# Side-chain changes in a minibinder against a bacterial PET hydrolase-like protein

The target was a bacterial protein containing a PET hydrolase/cutinase-like domain, a member of a family known for cleaving ester bonds in polyesters. The site was mostly loop, with short helical stretches alongside, and the binder was a helical protein of 88 residues. Nothing was measured at the bench: every structure was computed, and each effect was judged from how the predicted interface was rated.

Target sequence: MNAAFKLTALAVGLMLSANALASNPTPPPPPPPTGGGDSGFPAVSSFDRSGPFSTTSGREGPDCTIYRPRTLGENNRRHPIIIWGNGTGASPSGYGSLLDHWASHGFVVAAANTSDAGSGQEMLACLDYLVQQNGRSTGTYADKLNVNRVGSSGHSQGGGGSIMAGQDSRITVTAPFQPYVLGLGHDSSSQRNQNGPMFLMTGSSDTLAGPRLNGRPVFRNANVPVFWGNLQGAGHFEPASNGGDYRGPSTAWYRFHLMNDGNAESLFYGSNCGLCNDRDWEVQRKGIN

Starting binder sequence: MQKLIDLLEDFIETGYDFFKANAKKSPSLKQKAKDLKKLKKVFKKVKKDPDSTKEDYMAIYVGAYLSTKDLPKVGKEKAKKVLKELLK

This is the structural model for those sequences.
């Protein structure tokens, strides 16, 4: 019996709560509202509900599981990419509803199957696969991916892996879920070597990847704009399955940065940002107004 | 609390020594030695920080345990002692 599994189960402990304050200059006005995104993706009325695309998933590439719209390239769309790293001992299926949720919004999600994602290398291998497939003259992905719009996410060890992957110049935005950065292949110098803005998600009741030793150093060290959201009452397993209360905000983050969805902007930007005023979230911002 | 700190330090040192001695056998064992070296540094900072909590030591323990799953029986028994003290 795996003692790490027992430790994880035993560490599911008591959980609760805090508040956030923010006051930053208002960013430039967004463009006038149009459909959900100016990249040709349909508008949505909600970021935590399923998007308009039917989805499919399957194993392919160098030990990856791809979650994607069933049909790619409709209306000449090129789909942005999200790469994903699992928590220790987990597989993509442990996050299947979250990954499928992003796919339903139009993202092509490449989850590295490894249960040891801390280096980010398996995640980048999945990106290499999709970039190669996009460049072919025929095939499911041929000329159907926006390889210039790539997000990196992961949970726990894979959250640390998503930051490690974020050093690759192809990664234009990150959203680590409760990243574990004290070891397990994570190099803390990666936190200072990022290429795009970060939505750093932590949980106030997370006793395994707690914000004090994990999220706070990432927030301080990052060389990029960071939106740090600490979800009150969330334990270490909040991201499992459907992403819990991280699902909506992380979808908004990726729609804004990867699809130019202006409807998502006010959740993170402005002096009265939506998450800043949400009592379930303790928010700190660096380089985001 | 001092008992937990002493047990955790002993566990981390045991794991580090094993992986350092075996680091040349594979990139994986070399990485585990690096991971434990980092955890030793974090542990020292937590010990000196008056705001440290039992949860801080739990987070260190998790990293050390997951990095040392290939340890000999002696190291695994030390991990059990730390866990017992953490759950008090």
């Amino acid at each position: 019996m795996n003692a790490a599994f027992k430790l994880t189960a035993l560490a599911v402990g008591l959980m609760l709560s805090a508040n956030a304050l923010a006051s930053n200059p208002t960013p430039p006005p967004p463009p006038p509202p149009t459909g959900g995104g100016d990249s040709g993706f349909p508008a949505v009325s909600s970021f935590d509900r399923s998007g308009p695309f039917s989805t499919t998933s399957g194993r392919e590439g160098p030990d990856c599981t791809i979650y994607r719209p069933r049909t790619l390239g409709e209306n000449n769309r090129r789909h942005p990419i999200i790469i994903w790293g699992n928590g220790t001992g987990a597989s993509p299926s442990g996050y299947g509803s979250l990954l499928d949720h992003w796919a339903s919004h139009g993202f092509v999600v490449a989850a590295a199957n490894t249960s040891d994602a801390g280096s980010g290398q398996e995640m980048l291998a999945c990106l290499d696969y999709l970039v190669q497939q996009n460049g072919r003259s025929t095939g499911t992905y041929a000329d159907k991916l926006n390889v210039n719009r790539v997000g990196s996410s992961g949970h726990s060890q894979g959250g640390g892996g998503s930051i490690m992957a974020g050093q690759d110049s192809r990664i234009t935005v990150t959203a680590p879920f409760q990243p574990y950065v004290l070891g397990l292949g994570h190099d803390s110098s990666s936190q200072r070597n990022q290429n795009g803005p970060m939505f750093l998600m932590t949980g106030s009741s997370d006793t395994l990847a707690g914000p004090r030793l994990n999220g706070r150093p990432v927030f301080r060290n990052a060389n990029v704009p960071v939106f740090w959201g600490n979800l009150q009452g969330a334990g270490h397993f909040e991201p499992a399955s459907n992403g819990g209360d991280y699902r909506g905000p992380s979808t908004a983050w990726y729609r804004f940065h990867l699809m130019n969805d202006g409807n998502a902007e006010s959740l993170f930007y402005g002096s009265n940002c939506g998450l800043c005023n949400d009592r379930d979230w303790e928010v700190q911002r660096k380089g985001i107004n | 609390m001092q008992k937990l700190i002493d047990l955790l330090e002993d566990f981390i040192e045991t794991g580090y020594d094993f992986f350092k001695a075996n680091a040349k056998k594979s990139p994986s064992l070399k990485q585990k030695a690096k991971d434990l070296k980092k955890l030793k540094k974090v542990f020292k900072k937590v010990k000196k920080d008056p705001d440290s909590t039992k949860e801080d030591y739990m987070a260190i323990y998790v990293g050390a345990y997951l990095s040392t799953k290939d340890l000999p029986k002696v190291g695994k028994e030390k991990a059990k002692k730390v866990l017992k003290e953490l759950l008090k």

On the target, the site comprised the loop from Tyr180 to His186 with the nearby helical Ser188, a second loop from Thr207 to Gly210, the helical Arg212 to Asn214, and Thr88. The binder's second helix lay mainly along the first of these loops, while its third helix ran from Arg212 and Thr207 past Tyr180 to Thr88. Each trial made one change to the best design so far and was compared with it.

## Trial 1: Val42Leu

Val42, on the binder's second helix, packed against the target's Leu182. With leucine there, predicted affinity was lower, and the starting design was kept. Leu42 still touched Leu182, but the binder's Lys38 lost both its packing on that residue and its hydrogen bonds to the target's Ser188 and Val181 backbone. The longer side chain may have crowded Lys38, one helical turn away, out of position.

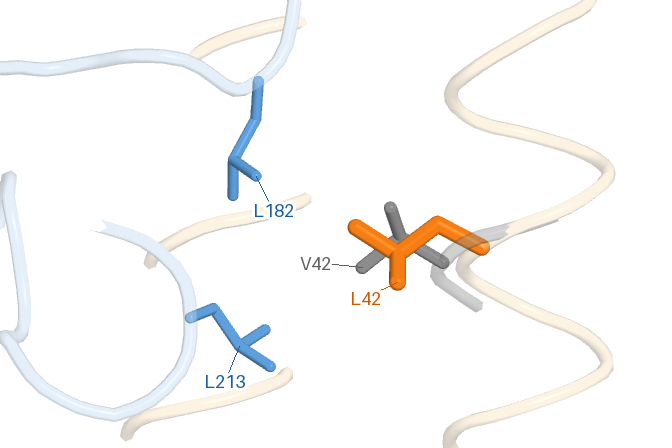
Val42Leu beside the target's Leu182 and Leu213, with the old side chain in gray, the new one in orange and target residues in blue. Throughout, dashed lines are the polar contacts of just the one model drawn; the text goes by what most predictions agree on, which may be fewer bonds.

## Trial 2: Asp35Glu

Asp35, also on the second helix, rested against the target's Gly183 and Leu184 and hydrogen-bonded to the backbone of Leu184 and Gly185. Glutamate came out far behind in the prediction and was dropped. The variant could not be placed on the target with confidence. Since the charge was unchanged, length was the likely problem: an extra methylene could carry the carboxylate past the backbone amides that aspartate reached.

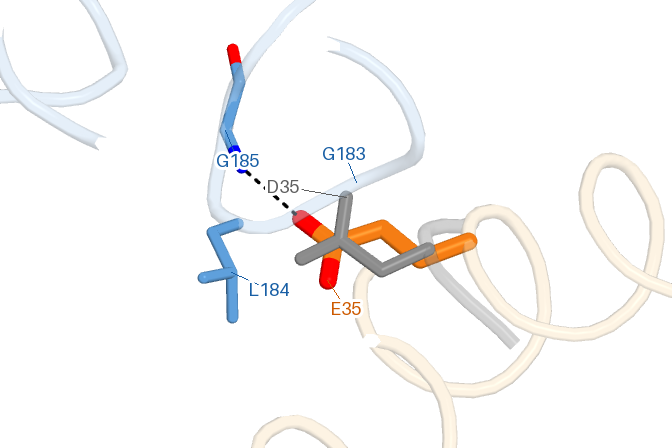
Asp35Glu with the target's Gly183, Leu184 and Gly185.

## Trial 3: Val74Ile

Val74 sat on the binder's fourth helix and had no consistent contact with the target. Computed binding went up with isoleucine, and this variant became the best design so far. Ile74 made no consistent contact either, and the binder's Glu55 stopped packing on the target's Thr207. The contacts did not explain the gain, though an added methyl group might have improved packing within the binder.

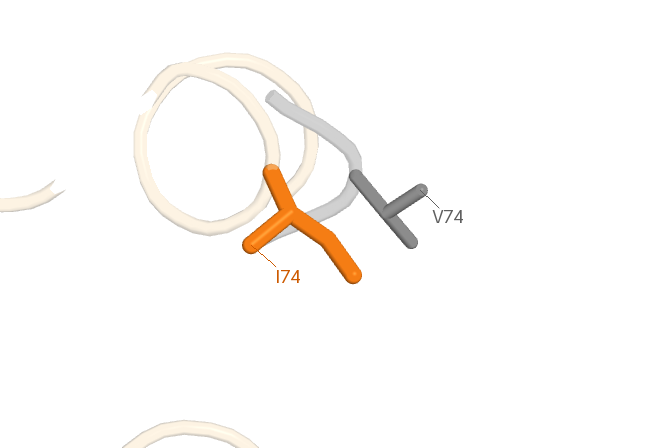
Val74Ile, with no target residue near enough to be drawn.

## Trial 4: Leu87Tyr

Leu87, near the end of the fourth helix, likewise had no lasting partner on the target. Tyrosine left predicted affinity about the same, so leucine stayed. The aromatic ring found no regular contact, which suggested that this position had little bearing on the interface.

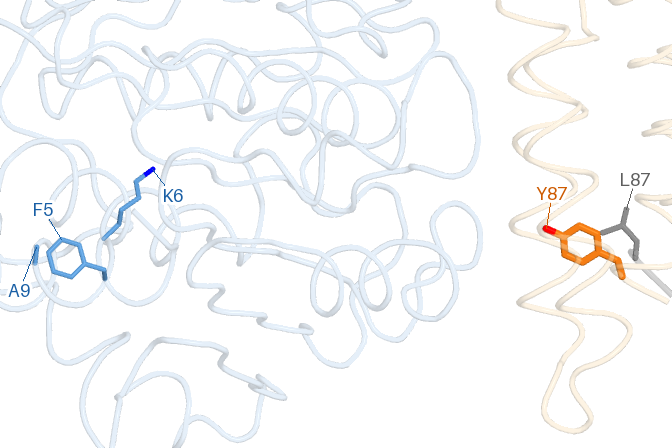
Leu87Tyr with the target's Phe5, Lys6 and Ala9.

## Trial 5: Asp35Trp

This change put a large aromatic ring where the binder's Asp35 bonded to the backbone of the target's Leu184 and Gly185. The predicted effect was strongly negative, and the change was discarded. Trp35 packed on both residues but made neither hydrogen bond. The binder's Gln31 also lost touch with Gly185, although Lys38 gained a hydrogen bond to the target's His186 backbone. Extra bulk apparently could not replace a well-placed acceptor.

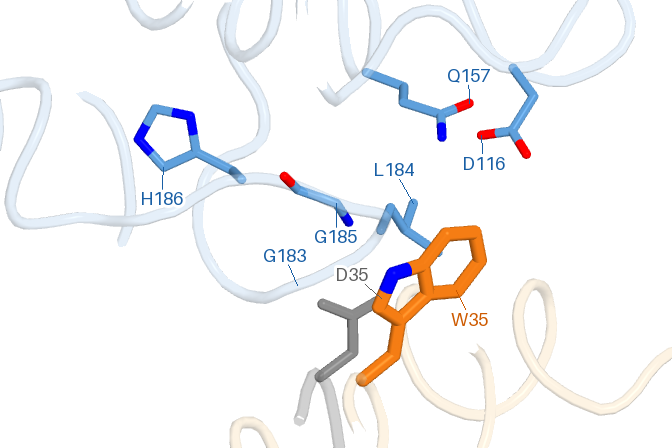
Asp35Trp among the target's Asp116, Gln157 and Gly183 to His186.

## Trial 6: Glu55Leu

Glu55, on the binder's third helix, only grazed the target's Thr207 in the best design so far. Leucine was expected to hurt badly and was not kept. No reliable binding arrangement emerged, and so faint a contact could hardly account for that. Perhaps this edge of the interface needed a polar or charged side chain.

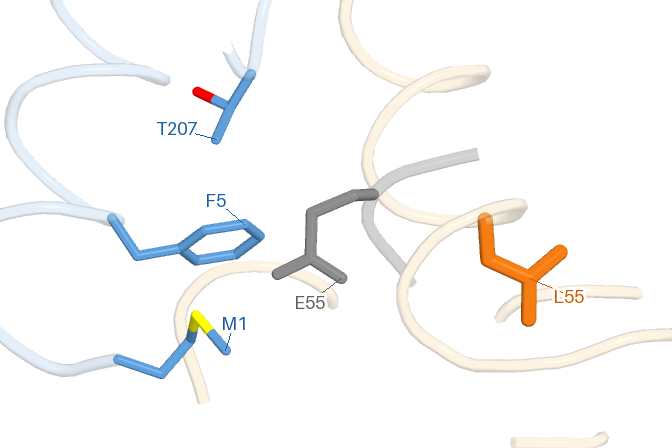
Glu55Leu laid onto the earlier design's pose, with the target's Met1, Phe5 and Thr207.

## Trial 7: Asp35Phe

Phenylalanine replaced the binder's Asp35, the carboxylate lying against the target's Gly183 to Gly185. Computed binding went down sharply, and aspartate remained. The binder settled into a different pose, in which Phe35 packed on Gly183 and Leu184 without hydrogen bonds. Losing those bonds probably removed an anchor that had set the position of the helix.

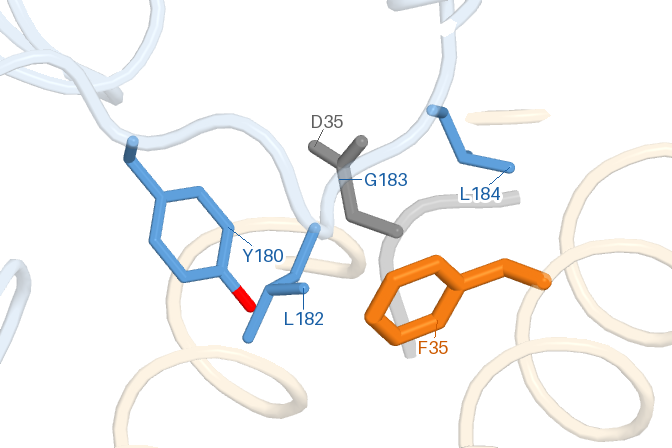
Asp35Phe, with the old binder laid onto the new pose, beside the target's Tyr180, Leu182, Gly183 and Leu184.

## Trial 8: Leu66Val

Leu66, on the binder's third helix, packed against the target's Thr88 and Leu184. Valine came out ahead in the prediction and joined Ile74 in the best design so far. Val66 touched the same residues, so no new partner explained the gain. A shorter hydrophobic side chain may simply have fitted the space more comfortably.

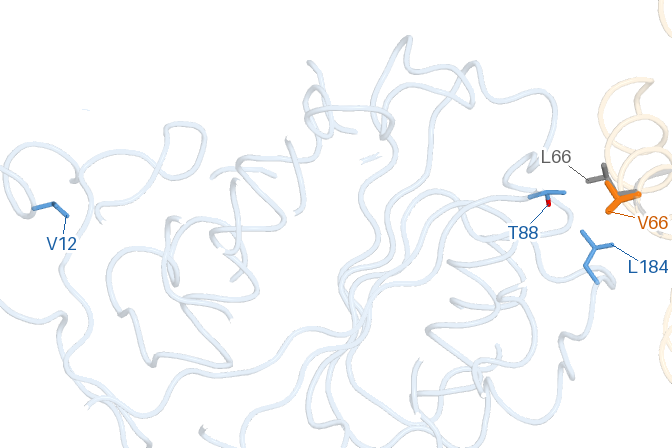
Leu66Val with the target's Val12, Thr88 and Leu184.

## Trial 9: Asp51Asn

Asp51, in the loop before the binder's third helix, had only a marginal contact with the target's Arg212. The predicted effect of asparagine was essentially neutral, and it was not adopted. Asn51 brushed Arg212 just as lightly, while the binder's Val42 lost its packing on the target's Leu182. The charge at position 51 seemed dispensable, perhaps because the binder's Asp49 and Asp56 already formed salt bridges with that arginine.

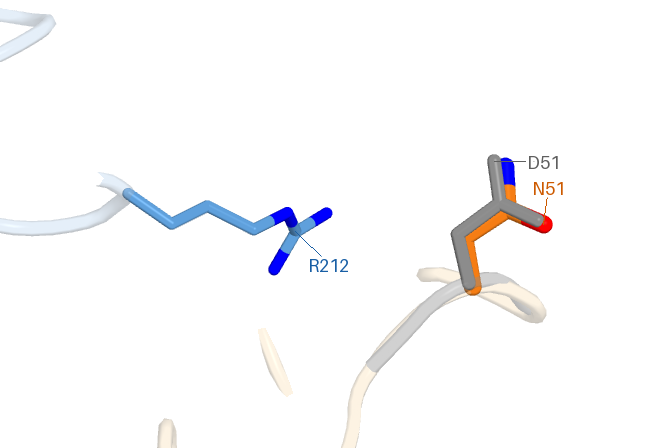
Asp51Asn near the target's Arg212, with the old binder laid onto the new pose.

## Trial 10: Asp35Ile

Here a branched aliphatic side chain took the place of the binder's Asp35 and its hydrogen bonds to the target's Leu184 and Gly185. Predicted affinity was much lower, so the change was set aside. The model found no convincing pose. Isoleucine is much smaller than the aromatic rings, so their bulk was probably not the whole problem; like them, it offered the backbone amides no acceptor.

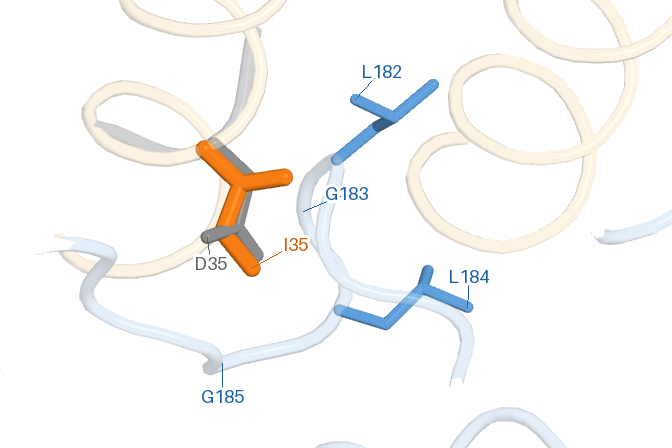
Asp35Ile laid onto the earlier design's pose, with the target's Leu182 to Gly185.

## Trial 11: Asp35Phe

Phenylalanine was tried again in place of the backbone-bonded Asp35, now in the binder carrying Val66. It fell far behind in the prediction and was rejected. This time the placement itself was uncertain. Taken together, the substitutions suggested that position 35 needed both a hydrogen-bond acceptor and a short reach.

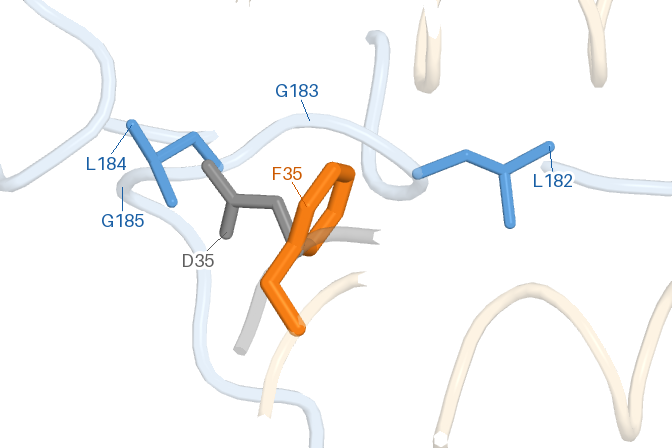
Asp35Phe with the target's Leu182, Gly183, Leu184 and Gly185.

## Trial 12: Gln31Asn

Gln31, a turn before Asp35 on the binder's second helix, packed on the target's Gly185. Shortening it to asparagine was expected to hurt, and glutamine was retained. Asn31 no longer held a contact with the target, and the binder's Lys38 lost its interactions with Val181, Leu182 and Ser188, as in trial 1. Glutamine's reach may have helped keep this helix seated along the loop.

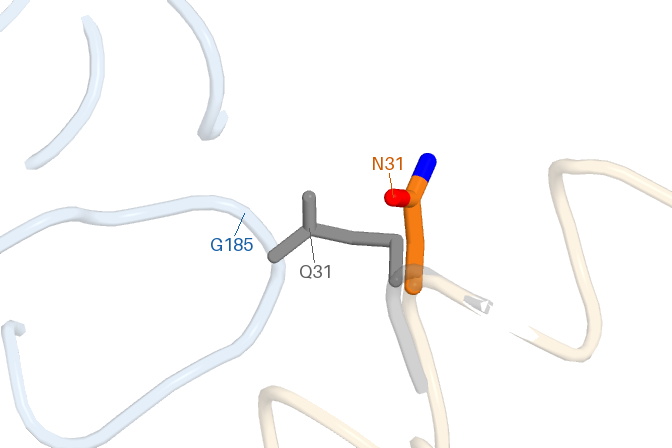
Gln31Asn beside the target's Gly185.

## Trial 13: Asp56Glu

Asp56, on the binder's third helix, packed on the target's Arg212 and Leu213 and formed a salt bridge with the arginine. With glutamate, computed binding dropped steeply, and the best design so far stood. Glu56 kept all of those interactions, and the binder's Glu55 regained its packing on Thr207. Farther along the helix, however, Val62 came away from the target's Tyr180 and Leu208. Accommodating the longer acid probably shifted the helix, preserving the salt bridge at the expense of hydrophobic packing.

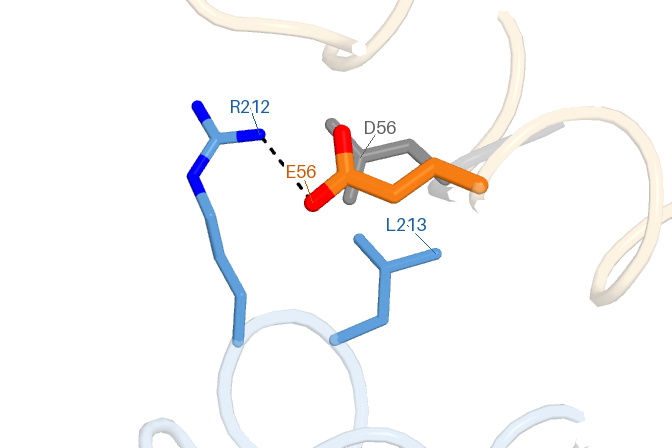
Asp56Glu with the target's Arg212 and Leu213.

## Trial 14: Ala59Asn

Ala59, on the binder's third helix, hydrogen-bonded through its backbone to the target's Tyr180. Predicted affinity was higher with asparagine, and the change was carried forward. Asn59 kept that bond, added hydrogen bonds to the target's Asn214 and to the backbone of Thr207 and Gly210, and packed on Ala209. The binder's Glu55 also settled back onto Thr207. An amide can both donate and accept hydrogen bonds, which likely let it satisfy polar groups that alanine's methyl had left unused.

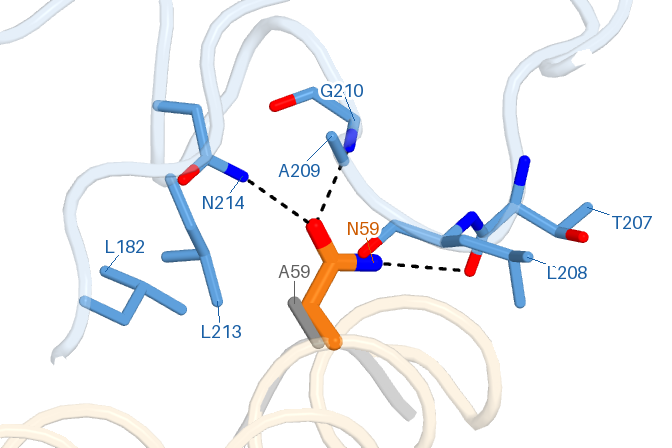
Ala59Asn among the target's Leu182, Thr207 to Gly210, Leu213 and Asn214.

## The final design

The best design overall combined Val74Ile, Leu66Val and Ala59Asn. It came out far ahead of the starting binder in the prediction, and its interface was modelled with confidence.

Final binder sequence: MQKLIDLLEDFIETGYDFFKANAKKSPSLKQKAKDLKKLKKVFKKVKKDPDSTKEDYMNIYVGAYVSTKDLPKIGKEKAKKVLKELLK

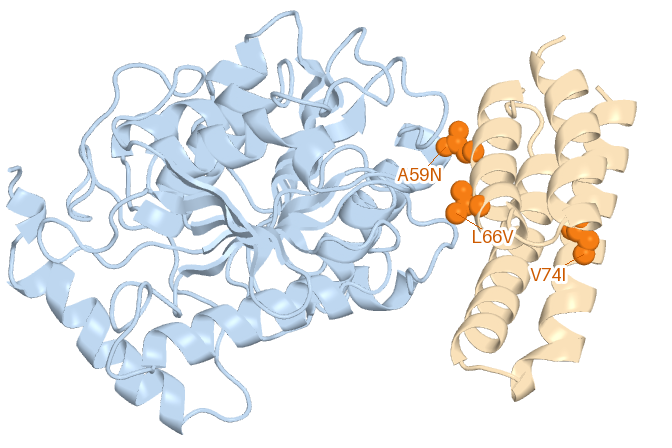
The whole final complex, with the target in pale blue, the binder in pale orange and the side chains that differ from the start as orange spheres.

## What this target wants from a binder

The predictions favored short polar side chains matched to the target's loop backbone: the binder's Asp35 against Leu184 and Gly185, and Asn59 against Thr207 and Gly210, with a further bond to Asn214. On the second helix, Gln31 reached the target's Gly185, while Lys38 bonded to Val181 and Ser188. On the third, the backbone at positions 59 and 63 bonded to Tyr180, and Asp56 shared the target's Arg212 with the loop residue Asp49.

Among the hydrophobic positions, compact valine was preferred to leucine both at 42, on the target's Leu182, and at 66, on Thr88 and Leu184. The binder's Leu39, Val46, Met58 and Val62 completed the packing on Leu182, Leu213, Leu208 and Tyr180, though none was varied. Isoleucine was favored at 74, away from the interface, while the changes at 51 and 87 made little difference.

The predictions argued against lengthening either Asp35 or Asp56, putting a hydrophobic residue at 35 or leucine at 55, and shortening Gln31. At this site, the reach of a side chain appeared to matter as much as its chemistry.